# Reading a nanobody interface on a Burkholderia TPR protein

The starting design is a nanobody modelled with all three CDR loops against a largely helical surface of its target, a TPR repeat-containing protein from Burkholderia.

Starting design: QLQLVESGGGLVQPGGSLRLSCEASGFTISNSHMYWYRQAPGKQRELVAFINSEVYTKYADSVKGRFTISRDNAKNTVYLQMNSLRPEDTAIYYCVTDRFVGGEVVLYWGKGTPVTVSS

Target: MKLDPANRLALEATGIAAIRRNRPDAAVGIFEGMNRAYPDDAHVIANLAVAYRRTGRIDDAMQLYRRVKTLNPPLAQWLYDEELEGVATP

Backbone model:
Amino acid sequence: MKLDPANRLALEATGIAAIRRNRPDAAVGIFEGMNRAYPDDAHVIANLAVAYRRTGRIDDAMQLYRRVKTLNPPLAQWLYDEELEGVATP
Amino acid sequence: QLQLVESGGGLVQPGGSLRLSCEASGFTISNSHMYWYRQAPGKQRELVAFINSEVYTKYADSVKGRFTISRDNAKNTVYLQMNSLRPEDTAIYYCVTDRFVGGEVVLYWGKGTPVTVSS
């Protein structure tokens, strides 16, 4: 099933808002659905990976982060730099 | 360097309780996702409890209602309160965190603390 651009954008925004409101289970549901519709879309995969990490599904998240690095290396670097919270690196 | 040091394991009778501690150094747990895994003899490691950087927690079905993960940011320590222990909870328990390193998420594991539930 393909979504038109407006519907895709609205689902993406909803899933991102769920992550920001600390509702990561809801985000998983949204981005898993989007991943079925767009299985090689690096942005969908990146968002799903973040949701998996926030719900403790770390093996799933690691696999998806590696896929983002293969599909869209600049996006993978941007995620490292901008979207993922980390502790101070020694 | 990043270190995770578990303590509080031991021998306990069925129905008893233990509290495991995991002291972190080299990073602050307040911004981290923290996990408790266990590995029983002859079995694969399994996720037992998870707490994200905020307030979200998740538990394996086998421990729900009996185990509670928590943290004390002032002590940089994560806890696993284990109540109503059963022989099948016998395992080495590991404290784990994940970090984003070089464009990938990697796991850091503690050395583990053994728990034996036996008469």

Numbering runs sequentially along each chain, with no antibody scheme, and residues belong to the binder unless marked as the target's. In CDR1, H33 rests on target R53 and R54, and Y35 on target G56 and I58. In CDR2, F50 covers target R54 through G56, while N52 and Y56 hydrogen-bond to target N22 and D25, respectively.

CDR3 supplies salt bridges from D98 to target R53 and from E104 to target K69. Its F100, V105 and L107 share a hydrophobic patch that includes target I58, M62, Y65 and Y80.

None of these binders has been made or assayed, so every structure and outcome is a prediction. Each trial is compared with the parent sequence, the best design up to that point.

## G26N and H33D

What happens when CDR1 takes G26N and H33D? The result is a predicted loss. G26 has no steady contact, whereas H33 lies against target R53 and R54. Aspartate might seem to suit those arginines, but the variant cannot be placed reliably, so its contacts offer no explanation.

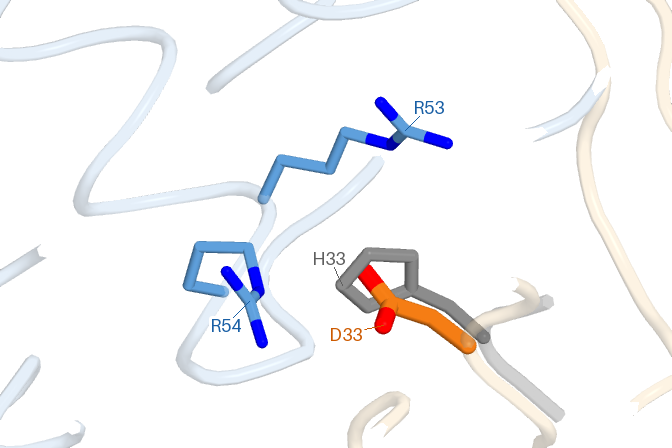
H33D beside target R53 and R54, with the old side chain gray, the new one orange and target residues blue. Here and below, any dashes link polar atoms that lie close in one sampled model; a bond that most other predictions lack is treated as absent in the text.

## H33Y and V106Y

How do two tyrosines fare, H33Y in CDR1 and V106Y in CDR3? They bring a predicted loss, with no dependable pose. V106 has no stable contact to lose. Tyrosine may be too large for histidine's place against target R53 and R54, though neither change is isolated.

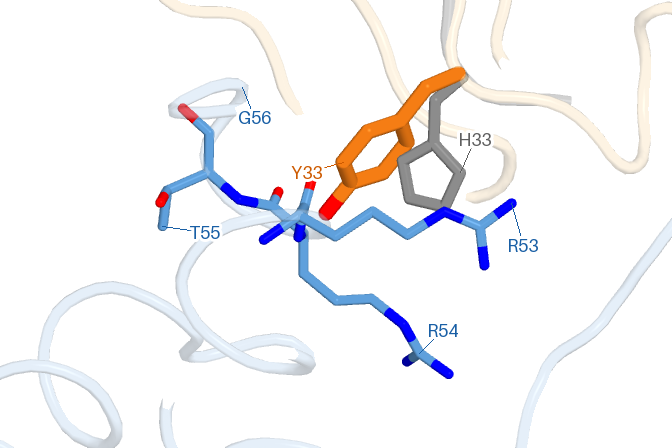
H33Y, overlaid on the parent's pose, with target R53, R54, T55 and G56.

## V105L

What does one extra carbon do, with V105L in CDR3? It gives a large predicted gain and enters the parent sequence. Leucine keeps valine's contacts with target I58, M62 and Y65 and also reaches target R53 and A61, probably filling this helical pocket more completely. Elsewhere, K58 gains a hydrogen bond to the backbone of target T55.

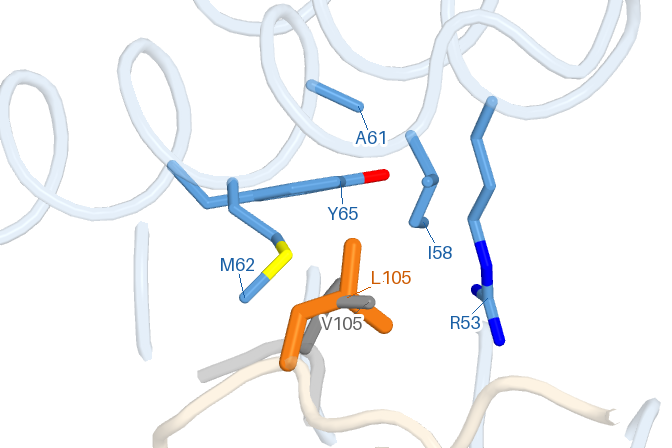
V105L among target R53, I58, A61, M62 and Y65.

## L105W

And if that side chain grows again, with L105W? A predicted loss follows. Tryptophan touches the same residues as leucine, but N52 and K58 lose their bonds to the target backbone, and F100 leaves target R53. The bulky ring may fit only by displacing the rest of the binder.

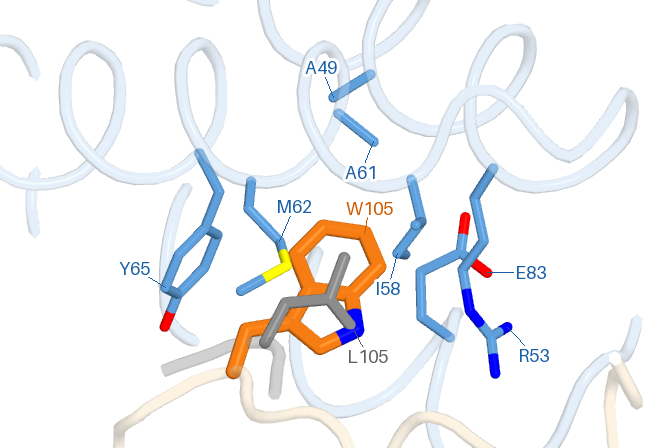
L105W with nearby target residues, including R53, I58, M62 and Y65.

## G103L and L105I

Where do G103L and L105I, both in CDR3, leave the design? Predicted binding is about the same, and neither is kept. L103 retains the backbone hydrogen bond to target K69 and adds packing against target K69, Q77 and Y80, while I105 holds only target M62 and Y65. The two effects may cancel.

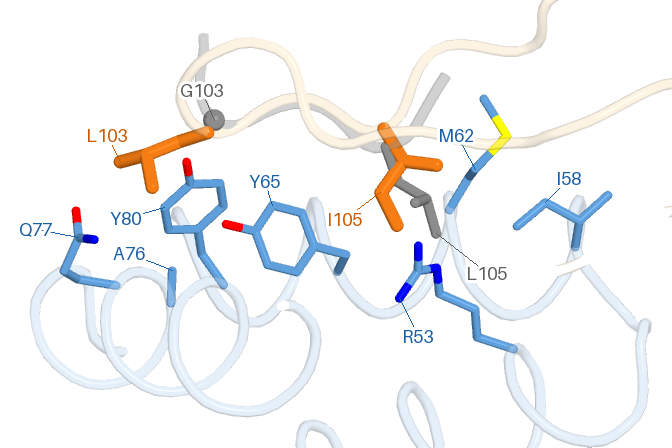
L105I and G103L near target M62, Y65, Q77 and Y80.

## N31R and S32Y

What comes of larger CDR1 side chains, N31R and S32Y? The pair earns a predicted gain and is carried forward. Position 31 shifts from target G86 and V87 to target L84, and Y32 grazes target E83 where serine had no steady partner, although F100 loses target R53. Arginine may suit this acidic stretch, but the credit cannot be divided.

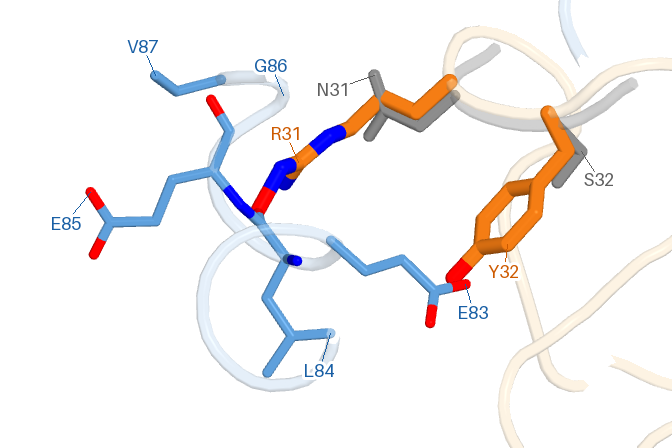
N31R and S32Y along target E83 through V87.

## S53Y

How does CDR2 respond to S53Y? With a predicted loss. Serine only brushes target R54, whereas tyrosine lies against target V87, and Y32 picks up target E85 and G86. The added contacts do not explain the outcome, a reminder that touching more of the target need not help.

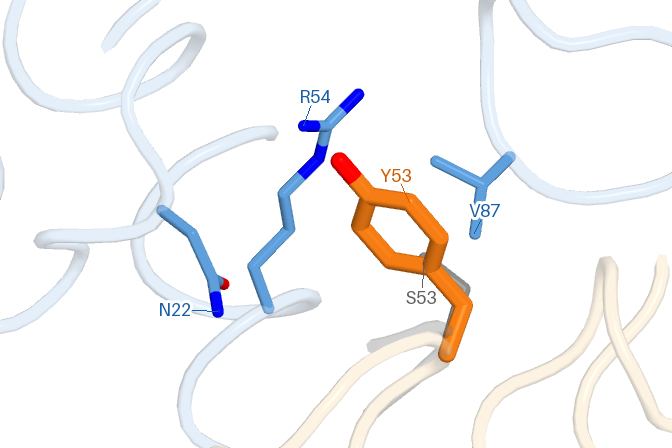
S53Y with target N22, R54 and V87.

## R31N and L105I

What if R31N accompanies L105I? Together they produce a predicted loss. Position 31 lets go of target L84, and isoleucine stays in the pocket without reaching target R53. H33 also loses packing against target R54, as does D98 against target R53. Either the shorter asparagine or isoleucine's different branching could be responsible.

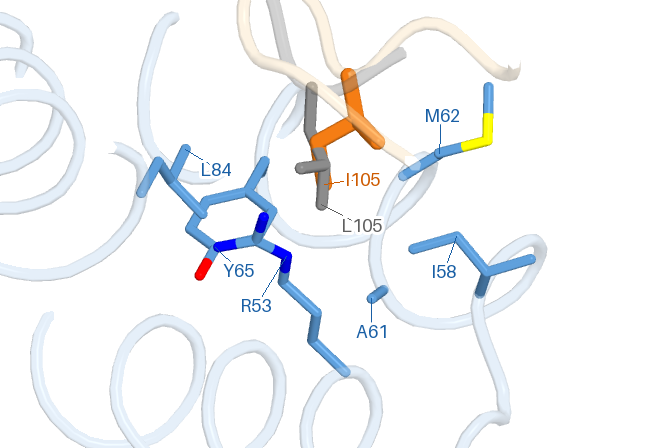
L105I with target R53, I58, A61, M62, Y65 and L84.

## R31W and Y32K

Suppose ring and positive charge trade places in CDR1, through R31W and Y32K? The prediction hardly moves, and the parent sequence stands. W31 meets target V87 in place of target L84, while K32 gives up the faint touch on target E83. This edge of the interface seems to accept varied chemistry.

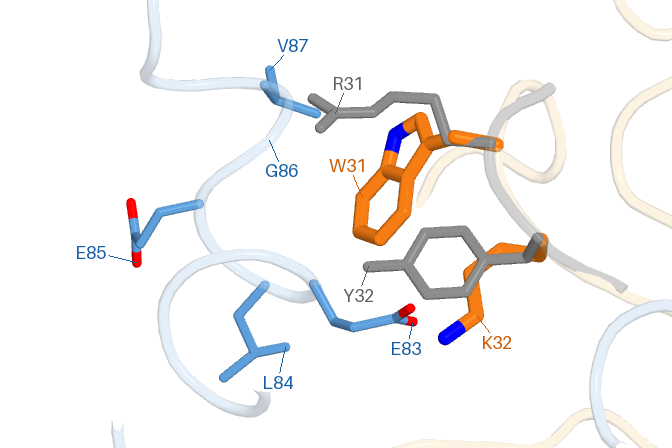
R31W and Y32K beside target E83 through V87.

## K58L

What is the effect of K58L in CDR2? It causes a large predicted loss. Lysine donates a hydrogen bond to the backbone of target T55, which leucine's side chain cannot do and barely reaches. Y56 also loses its bond to target D25. New packing of F100 against target L84 apparently does not compensate.

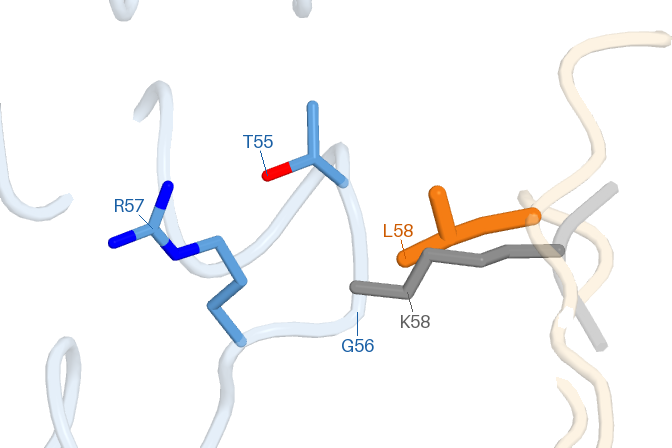
K58L facing target T55, G56 and R57.

## H33Y and F50H

How do different rings behave, with H33Y in CDR1 and F50H in CDR2? The predicted loss is large, and no trustworthy pose emerges. The parent's rings together cover target R53 through G56. Their size and polarity may matter there, beyond simply being aromatic.

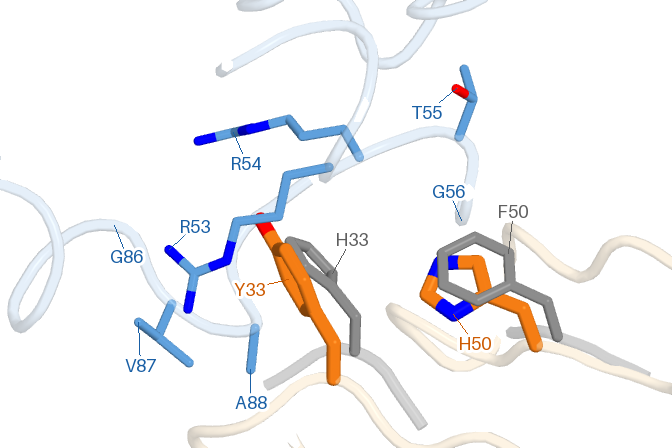
F50H and H33Y with target R53 through G56 and G86 through A88.

## F50L and K58Y

What about pairing F50L with K58Y in CDR2? This is a large predicted loss, and the binder's placement becomes uncertain. The changes remove both the ring over target R54 through G56 and the amine bonded to target T55, plausibly weakening two holds on the same segment.

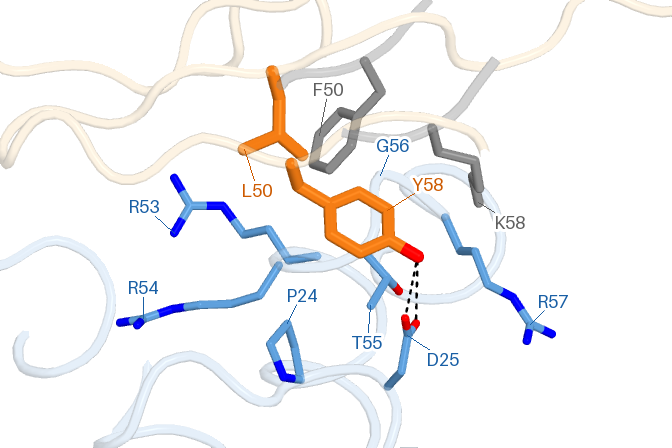
F50L and K58Y near target P24, D25 and R53 through R57.

## Y35L and F50T

What follows from smaller side chains, Y35L in CDR1 and F50T in CDR2? A large predicted loss, without a reliable pose. Both original rings meet target G56. Glycine leaves its backbone open to a flat surface, which leucine and threonine probably supply poorly.

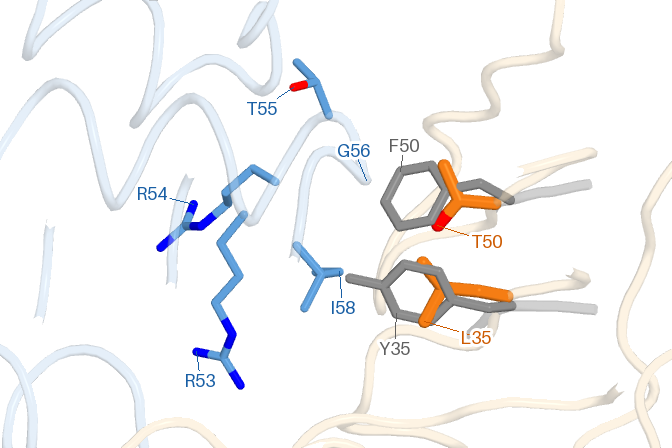
F50T and Y35L with target R53 through G56 and I58.

## R31Y and E104Q

What happens when R31Y in CDR1 and E104Q in CDR3 each remove a charge? The design takes a large predicted loss. Position 31 moves from target L84 to target V87, and glutamine reduces the salt bridge with target K69 to a faint touch. N52 loses its bond to the target R54 backbone, though F100 regains target R53. Since an aromatic at 31 is tolerated in another pairing, the salt bridge is the likelier cause.

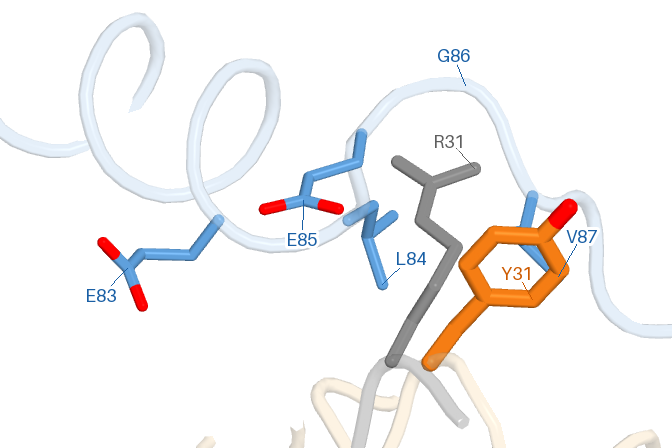
R31Y alongside target E83 through V87.

## V55G and K58R

How does CDR2 take V55G with K58R? A predicted gain results, and both join the parent sequence. Arginine hydrogen-bonds to the backbone of target T55 and G56, where lysine reaches only the first. Position 55 still just grazes target N22, but the E54 backbone now bonds to that residue. Arginine's extra donors and glycine's flexibility could each contribute.

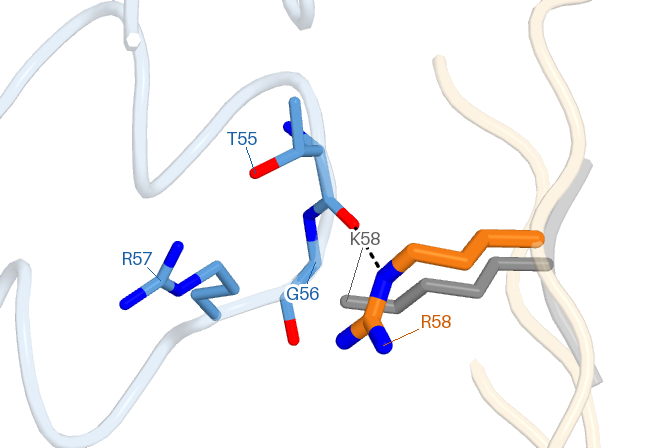
K58R beside target T55, G56 and R57.

## G103Q and V106I

What do G103Q and V106I do in CDR3? They leave predicted binding roughly level and are not retained. Glycine barely meets target K69 and Y80, whereas glutamine leans on target K69 and hydrogen-bonds to target Q77. Position 106 skims target M62 either way. L105 loses target A61, perhaps offsetting the additions.

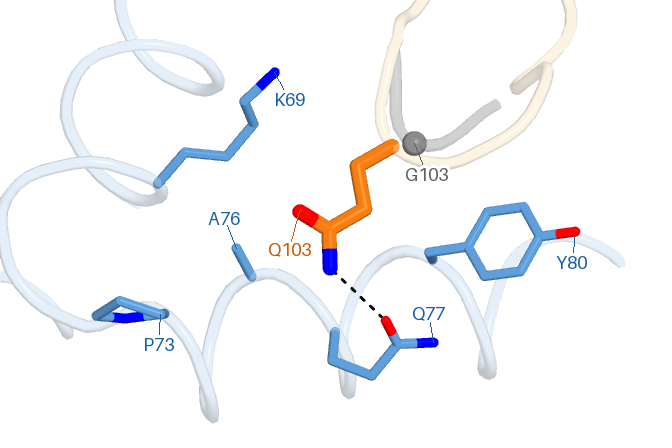
G103Q with target K69, P73, A76, Q77 and Y80.

## L105D and L107I

And if two CDR3 leucines change, as L105D and L107I? The outcome is a large predicted loss, with no credible pose. In the parent, both touch target I58, and L105 fills the pocket beside it. Burying aspartate's charge there is probably costly despite nearby target R53, although L107I may share the blame.

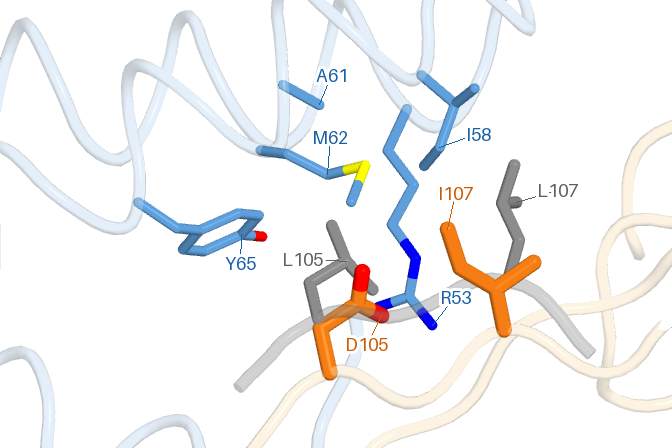
L105D and L107I, overlaid on the parent's pose, with target R53, I58, A61, M62 and Y65.

## G55K and R58W

Where do G55K and R58W take CDR2? To a large predicted loss. Position 55 remains marginal against target N22, while tryptophan forfeits arginine's backbone bonds and scarcely meets target T55. D98 loses packing against target R53, and L105 against target Y65. The pattern at 58 echoes K58L, suggesting that the missing bonds matter.

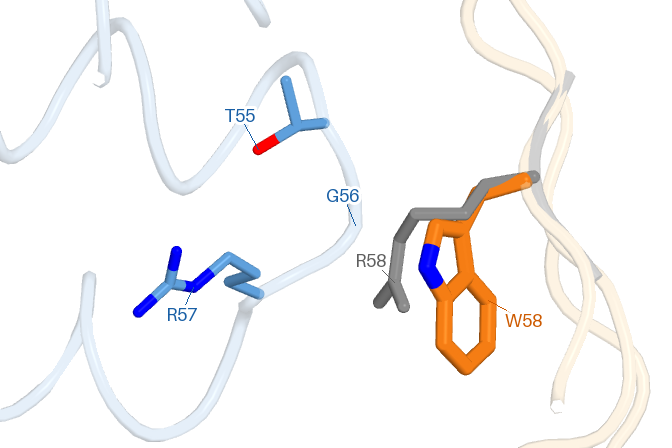
R58W near target T55, G56 and R57.

## F50I

What does F50I do by itself in CDR2? It yields a predicted loss. Isoleucine keeps target T55 and G56 but misses target R54, and L105 slips from target A61. New contacts, including L47 with target G56 and a salt bridge from E104 to target R66, apparently cannot replace the ring's broad coverage.

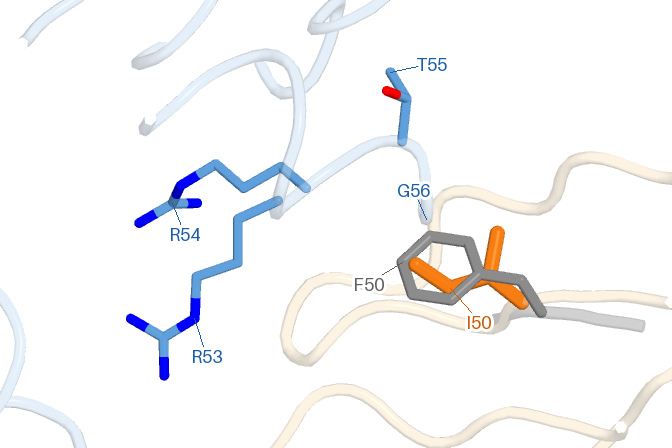
F50I against target R53, R54, T55 and G56.

## The resulting design and what the target favors

The best design carries N31R, S32Y, V55G, K58R and V105L, for a large predicted gain over the start and a confidently modelled interface.

Final sequence: QLQLVESGGGLVQPGGSLRLSCEASGFTISRYHMYWYRQAPGKQRELVAFINSEGYTRYADSVKGRFTISRDNAKNTVYLQMNSLRPEDTAIYYCVTDRFVGGELVLYWGKGTPVTVSS

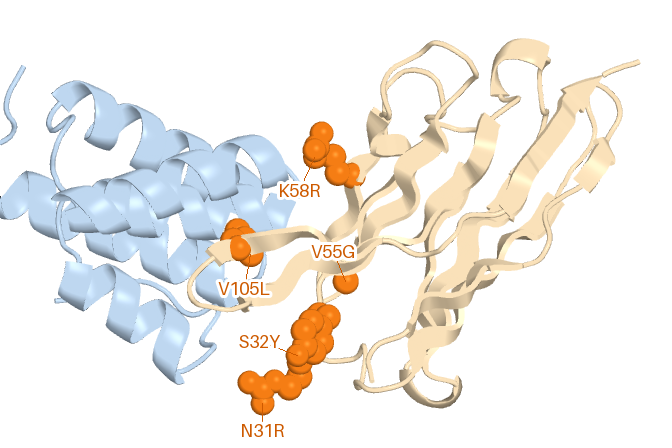
The whole final complex, with the target pale blue, the binder pale orange and side chains that differ from the start as orange spheres.

So what does this target want? At the pocket formed by target R53, I58, A61, M62 and Y65, the predictions favor leucine at binder position 105. Valine appears too short and tryptophan too bulky, while aspartate, tried only in a pair, looks unsuitable.

Along target R53 through G56, they favor phenylalanine at 50 and a long, positively charged hydrogen-bond donor at 58, arginine in the best design. Smaller side chains at 50 and hydrophobic or aromatic ones at 58 are best avoided. Paired changes also support keeping the rings of H33 and Y35, and the negative charge of E104 opposite target K69. D98 and F100 sit in the interface but are never varied.

Positions 31, 32 and 103 appear more permissive, though added contact there guarantees nothing. Above all, the predictions favor a snugly filled pocket, flat rings over the target's exposed backbone, and intact hydrogen bonds to that backbone.